Interviewer: The target is the TrmB N-terminal domain-containing transcription regulator from Natrialbaceae.

Target sequence: MLSETQQRSPTEIDPLPPELESSQGKLVYLFLESTGGATVTDLHRSLGMQKMAILSVLEALSAQGLVERTGTEYAPVAAN

Starting nanobody, numbered sequentially: DVQLVESGGGVVQPGGSLRLSCVASGYTFSRTIYGWYRQAPGKEREKVAHIDPTPKTGYADSAKGRFTISRDESKNTVYLQMNSLRPEDTAAYYCRALDLGYIELYWGQGTLVTVSS

Predicted starting complex, target first:
């Protein structure tokens, strides 16, 4: 029986990198982690962000090493 | 006040089925991504399935064709139907919610699934 939640029940298991200071950066990153990856069109549809804002956020996240692009899809770099 | 409560775990023979439930309070389904994650002893946690607000679903390769995530808005509940269970599916299963409005993650306490003869 699970007597403690210490293994995998914190309110936030994947620590947010300190570079994620904006709400849009946090939102895009967590969406990508939750879904395993998404296109710009997916993010626009799901988050209601303008595509130019999404591209700006994705470029910042990529420059920080937090996401990677494969074709048209962006996904988080594997968490440590 | 946001809470996730899992249920439906238990002991089952190989080839059997279980349905896990995750009852959510304090949320709306229109702004939340739900996921099921699992962790076997001595292993890292892995995503099993997710359902987003559109409602698009996705599965880990180990779950495709055997597991189905779904939701019932009238019961504020997310399900994981697990069929054709194997011993390697033995793990603690956790429900996770990402609230897209508040940009917050919430976890349930977990429910234990044991697949053994």
């Amino acid at each position: 029986m699970l007597s403690e939640t210490q293994q995998r029940s914190p309110t936030e298991i994947d620590p947010l990198p300190p570079e994620l200071e904006s709400s849009q950066g946090k939102l895009v990153y967590l969406f990508l982690e939750s879904t395993g990856g998404a296109t710009v069109t997916d993010l626009h549809r799901s988050l209601g962000m303008q595509k130019m804002a999404i591209l700006s956020v994705l470029e910042a996240l990529s420059a920080q090493g937090l996401v990677e692009r494969t074709g048209t899809e962006y996904a988080p770099v594997a968490a440590n | 006040d946001v809470q996730l409560v899992e249920s439906g775990g238990g002991v089952v023979q190989p080839g059997g089925s279980l349905r896990l439930s995750c009852v959510a309070s304090g949320y709306t389904f229109s702004r939340t991504i739900y996921g099921w994650y699992r962790q076997a002893p001595g292993k890292e946690r892995e995503k099993v399935a997710h359902i987003d607000p559109t409602p698009k679903t996705g599965y880990a390769d180990s779950a495709k064709g055997r597991f189905t995530i779904s939701r019932d808005e009238s019961k504020n509940t997310v399900y994981l139907q697990m069929n054709s269970l194997r011993p390697e599916d033995t793990a603690a299963y956790y429900c996770r919610a990402l609230d897209l409005g508040y940009i917050e993650l919430y976890w349930g306490q977990g429910t234990l699934v044991t697949v053994s003869s």

All structures and effects here are model predictions, untested by experiment.

With I33->V/I103->V, is the binder predicted to become less sticky?

Designer: No, stickier, so this becomes the template. V33 in CDR1 still rests on the target's F31 and S34. V103 in CDR3 loses target S23 but keeps K26 and L27, including a backbone hydrogen bond to K26. The pose shifts, so the smaller side chains may allow a better fit.

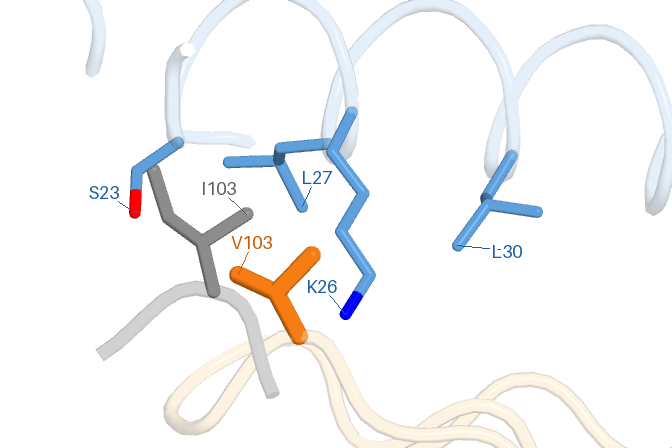
I103->V beside target S23, K26, L27 and L30, with the old side chain gray, the new orange and target residues blue. Each close-up shows one of several predicted models, with close polar atoms joined by dashes; the discussion ignores those that don't recur across predictions.

Interviewer: Is V103->Y/L105->D predicted to improve on the template?

Designer: No, it is a large step backward, with no reliable pose. In the template, these CDR3 residues cover the target's K26, L27 and L30. Tyrosine may be too bulky, and aspartate would put a charge against a leucine.

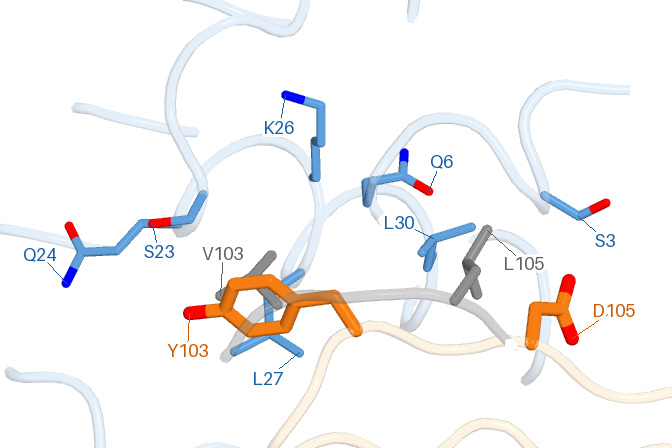
V103->Y/L105->D near target K26, L27 and L30.

Interviewer: How does L98->F/L100->Y look for binding?

Designer: Unremarkable: predicted binding is about the same, so the template stays. In CDR3, F98 reaches beyond target L30 to L27, F31 and S34, while Y100 trades L27 for F31 and keeps L47. The binder shifts and gains hydrogen bonds to target E33, but more contact brings no clear benefit.

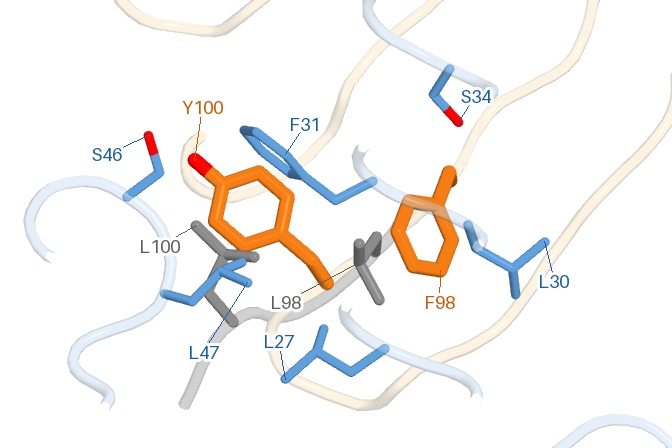
L98->F/L100->Y among target L27, L30, F31, S34 and L47.

Interviewer: Should P53->N/Y102->T bind more tightly or more loosely?

Designer: More tightly, by prediction, and both are kept. In CDR2, P53 has no lasting contact, whereas N53 lies against target S46 and hydrogen-bonds to its backbone. Its neighbors engage too, D52 with target F31 and T54 with R45 and S46. Position 102 stays off the target, so I suspect the asparagine matters more.

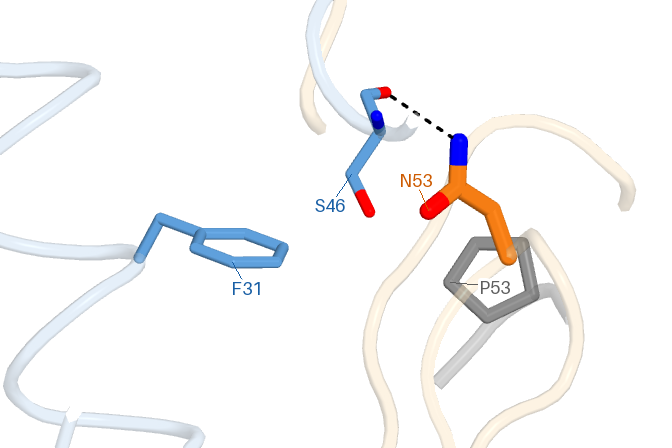
P53->N beside target F31 and S46.

Interviewer: What is the expected binding outcome of N53->L/L105->T?

Designer: Probably much weaker binding. Leucine has no polar side chain to offer and only grazes target S46, and the contacts of binder D52 and T54 vanish too. T105 still touches target L30, though with less nonpolar surface. Either substitution could contribute.

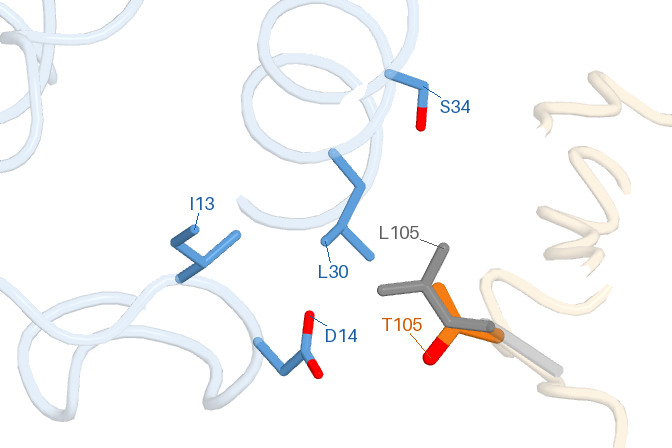
L105->T near target I13, L30 and S34.

Interviewer: What's the binding verdict on L98->I/Y106->N?

Designer: Unfavorable: weaker predicted binding. I98 still meets target L30, and CDR3 position 106 loses only a glancing touch on target R8. However, the pose moves and binder R96 loses its hydrogen bond to target S34, which may explain the decline.

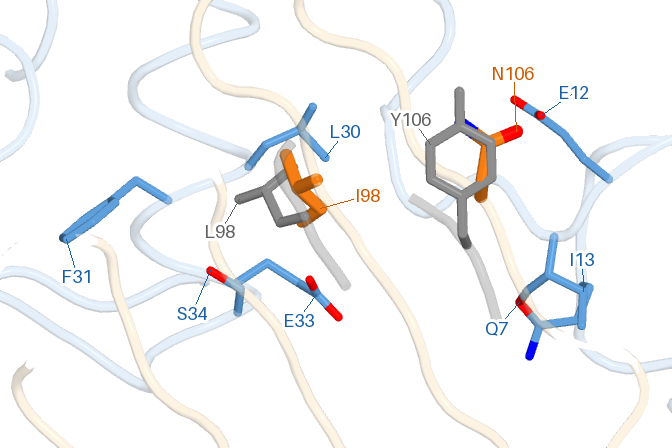
L98->I/Y106->N near target I13, L30, E33 and S34.

Interviewer: Does T32->V/D52->T make the modelled binder less sticky?

Designer: No, stickier, and it becomes the template. CDR1 position 32 makes no stable contact before or after, and position 52 stays against target F31 as the pose shifts. The contacts don't explain the gain, though an uncharged threonine plausibly suits an aromatic neighbor better than aspartate does.

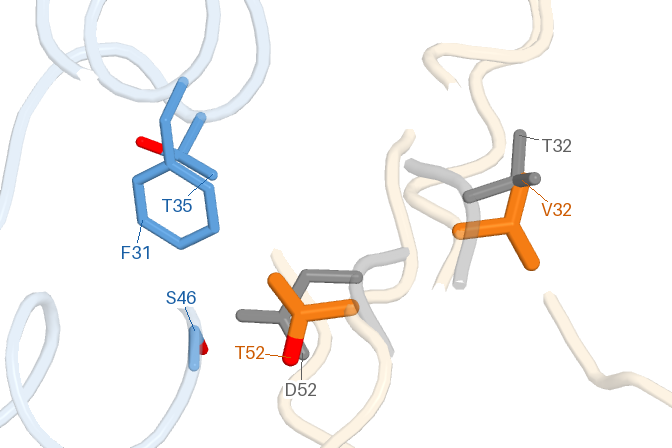
T32->V/D52->T near target F31, T35 and S46.

Interviewer: Is V33->W/H50->Y predicted to be an improvement?

Designer: No, it is far worse, and the binder finds no convincing placement. In the template, V33 sits on target F31, and H50 of CDR2 on target T35. There may be no room for two larger rings against this helix.

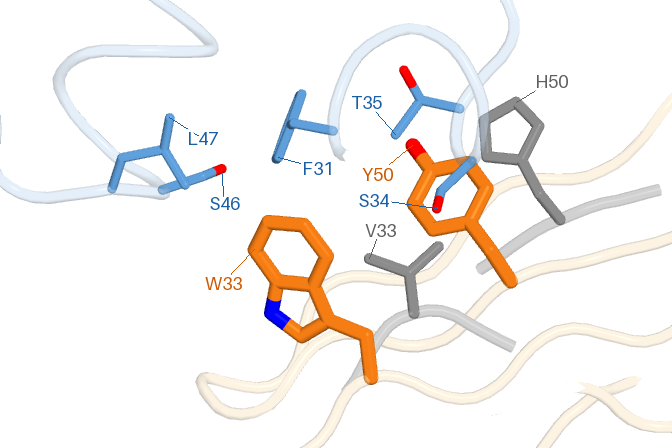
V33->W/H50->Y near target F31, S34 and T35.

Interviewer: How does R31->I/L100->K look?

Designer: Promising: predicted binding improves, and both carry forward. In CDR1, I31 gives up the arginine's hydrogen bonds to the backbone of target S46 and L47. K100 now bonds to that L47 backbone while keeping the leucine's packing on L27 and L47, a dual role suited to a long carbon chain with a polar tip. The pose also shifts, bringing binder V32 onto target F31 and L47.

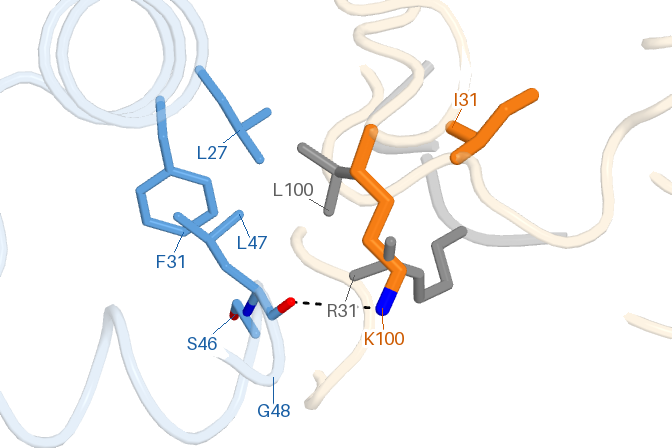
R31->I/L100->K near target L27, F31, S46 and L47.

Interviewer: Is V32->P/R96->F expected to bind more tightly or more loosely?

Designer: More loosely. P32 keeps the valine's contacts with target F31 and L47. In CDR3, F96 merely rests on target S34, forfeiting the arginine's hydrogen bond there and its salt bridge to E33. Binder K100 also stops packing on L47. The lost polar pairing is a plausible cause.

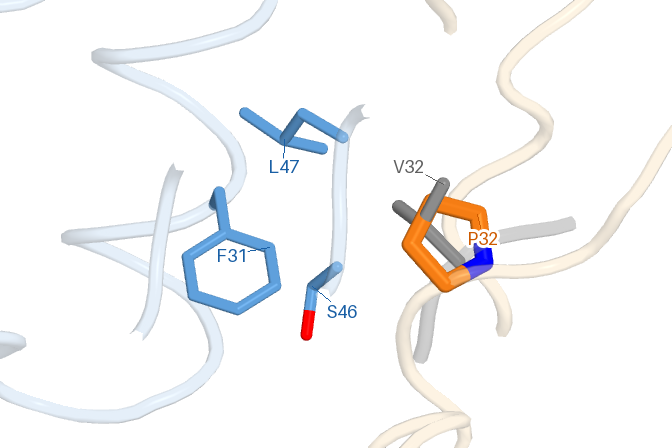
V32->P beside target F31, S46 and L47.

Interviewer: What outcome is expected from N53->Q/K100->V?

Designer: Probably diminished binding. The longer Q53 keeps the bond to the backbone of target S46, but loses the asparagine's packing and second hydrogen bond there. The short V100 touches target L27 without reaching L47. Binder V32 and T54 also lose contacts, so the hold on this helix seems to loosen.

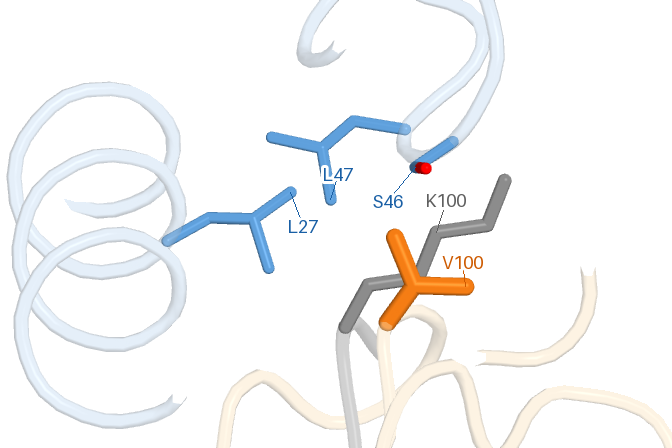
K100->V near target L27, S46 and L47.

Interviewer: What's the verdict on V32->T/L98->Q?

Designer: Very unfavorable: predicted binding falls sharply, with no dependable pose. Both put polar groups against a greasy patch, since V32 covers target F31 and L47, and L98 now covers L27, L30 and F31. Earlier templates tolerate T32, so I suspect the glutamine more, although position 32 is off the target in those.

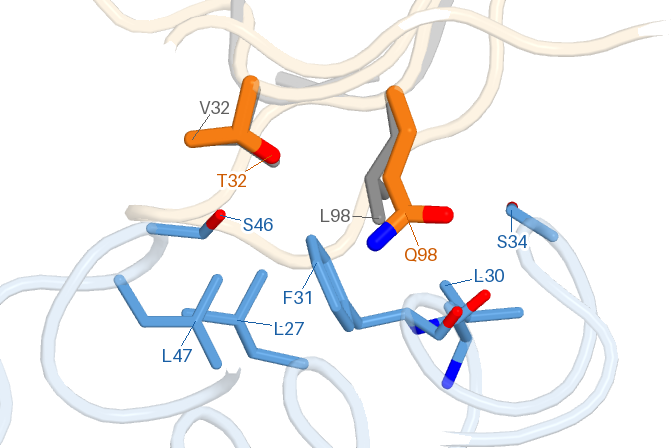
V32->T/L98->Q laid onto the template's pose, near target L27, L30, F31 and L47.

Interviewer: With R96->E/K100->W, is the binder predicted to be less sticky?

Designer: Yes, less sticky. E96 still hydrogen-bonds to target S34, but the salt bridge to E33 gives way to like charges. W100 touches target L27 and loses both the packing and the hydrogen bond at L47. Either loss could account for it.

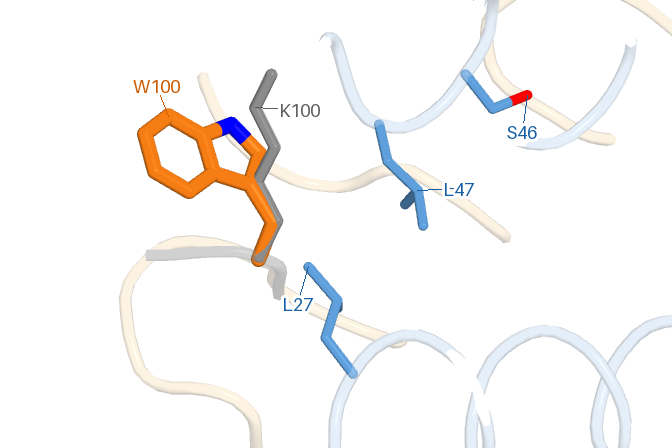
K100->W near target L27, S46 and L47.

Interviewer: Is T54->I/V103->I predicted to beat the template?

Designer: No, they are roughly equal, so the template stays. I54 lies on target R45 and S46 just as threonine does, and I103 regains target S23 without evident benefit. That casts doubt on valine 103 as the source of the first variant's gain.

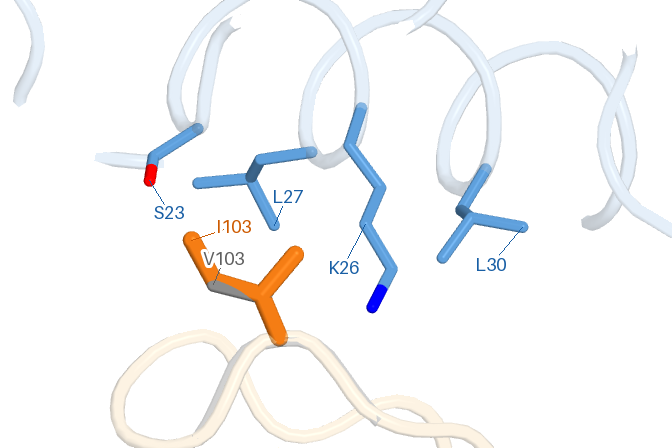
V103->I near target S23, K26 and L27, with the old binder laid onto the new pose.

Interviewer: How does T54->I/K56->I look?

Designer: Unremarkable, with predicted binding essentially unchanged, so neither is kept. I54 again holds target R45 and S46. In CDR2, I56 only brushes target D42, where lysine forms a salt bridge. That bridge appears dispensable, perhaps because water competes for both charges.

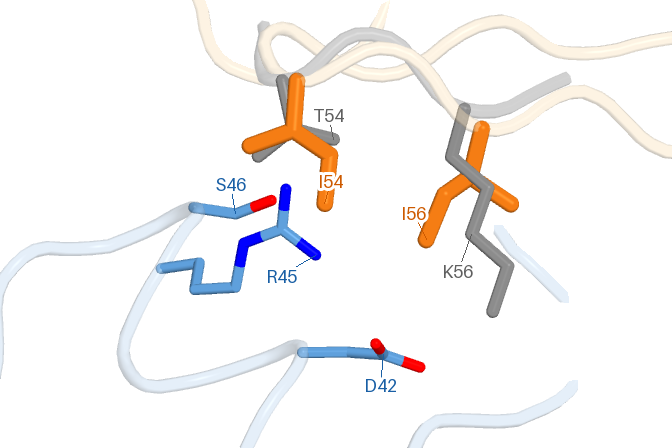
T54->I/K56->I beside target D42, R45 and S46.

Interviewer: Should V32->F/V33->N bind more tightly or more loosely?

Designer: Far more loosely, by prediction, with no credible pose. The two valines flank target F31, with V32 also touching L47 and V33 touching S34 and T35. Phenylalanine may crowd this spot, while asparagine would bury a polar group there.

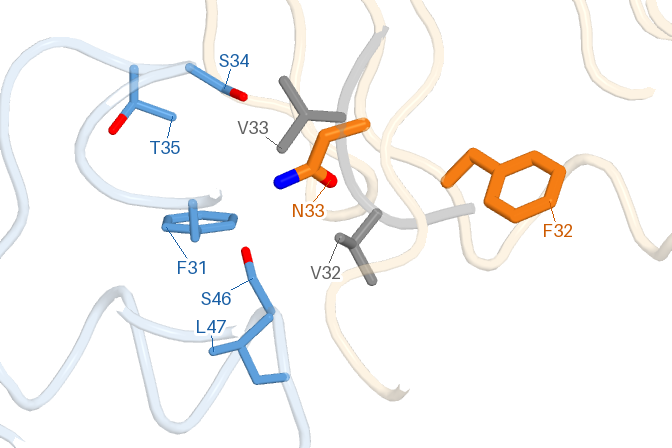
V32->F/V33->N laid onto the template's pose, near target F31, S34, T35 and L47.

Interviewer: Which design comes out best overall?

Designer: The template carrying R31->I/T32->V/I33->V/D52->T/P53->N/L100->K/Y102->T/I103->V. It has a confidently modelled interface and is predicted to bind far better than the starting nanobody.

Its sequence is: DVQLVESGGGVVQPGGSLRLSCVASGYTFSIVVYGWYRQAPGKEREKVAHITNTPKTGYADSAKGRFTISRDESKNTVYLQMNSLRPEDTAAYYCRALDKGTVELYWGQGTLVTVSS

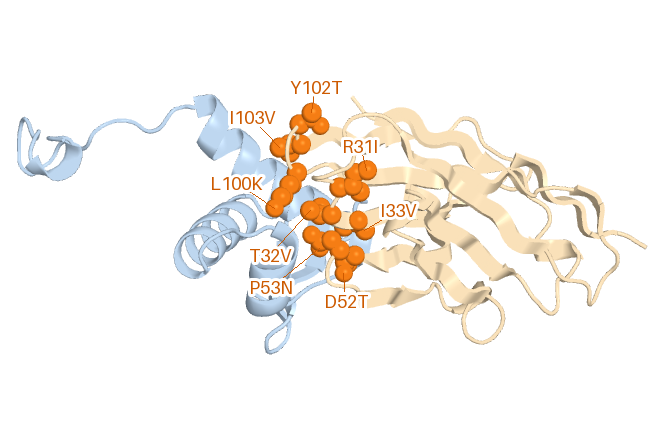
The final complex, with the target pale blue, the binder pale orange and side chains that differ from the start as orange spheres.

Interviewer: What does this target want from a binder?

Designer: The predictions favor modestly sized nonpolar side chains over the target's L27, L30, F31 and L47. On the binder, that means valine at 32 and 33, leucine at 98 and 105, and valine or isoleucine at 103, with uncharged T52 beside them.

Around that patch, they favor well-placed polar groups: binder N53 at target S46, K100 reaching the backbone of L47, and R96 pairing with E33 and S34. Binder H50 and framework K47 hold the region around target T35, and E104 pairs with target K26. Positions 54 and 56 appear more forgiving.

Substitutions come in pairs, so individual effects remain inferences. Still, the predictions argue against large rings at binder 32, 33, 50 or 103, polar replacements at 33, 98 or 105, and giving up the polar contacts of 53, 96 and 100.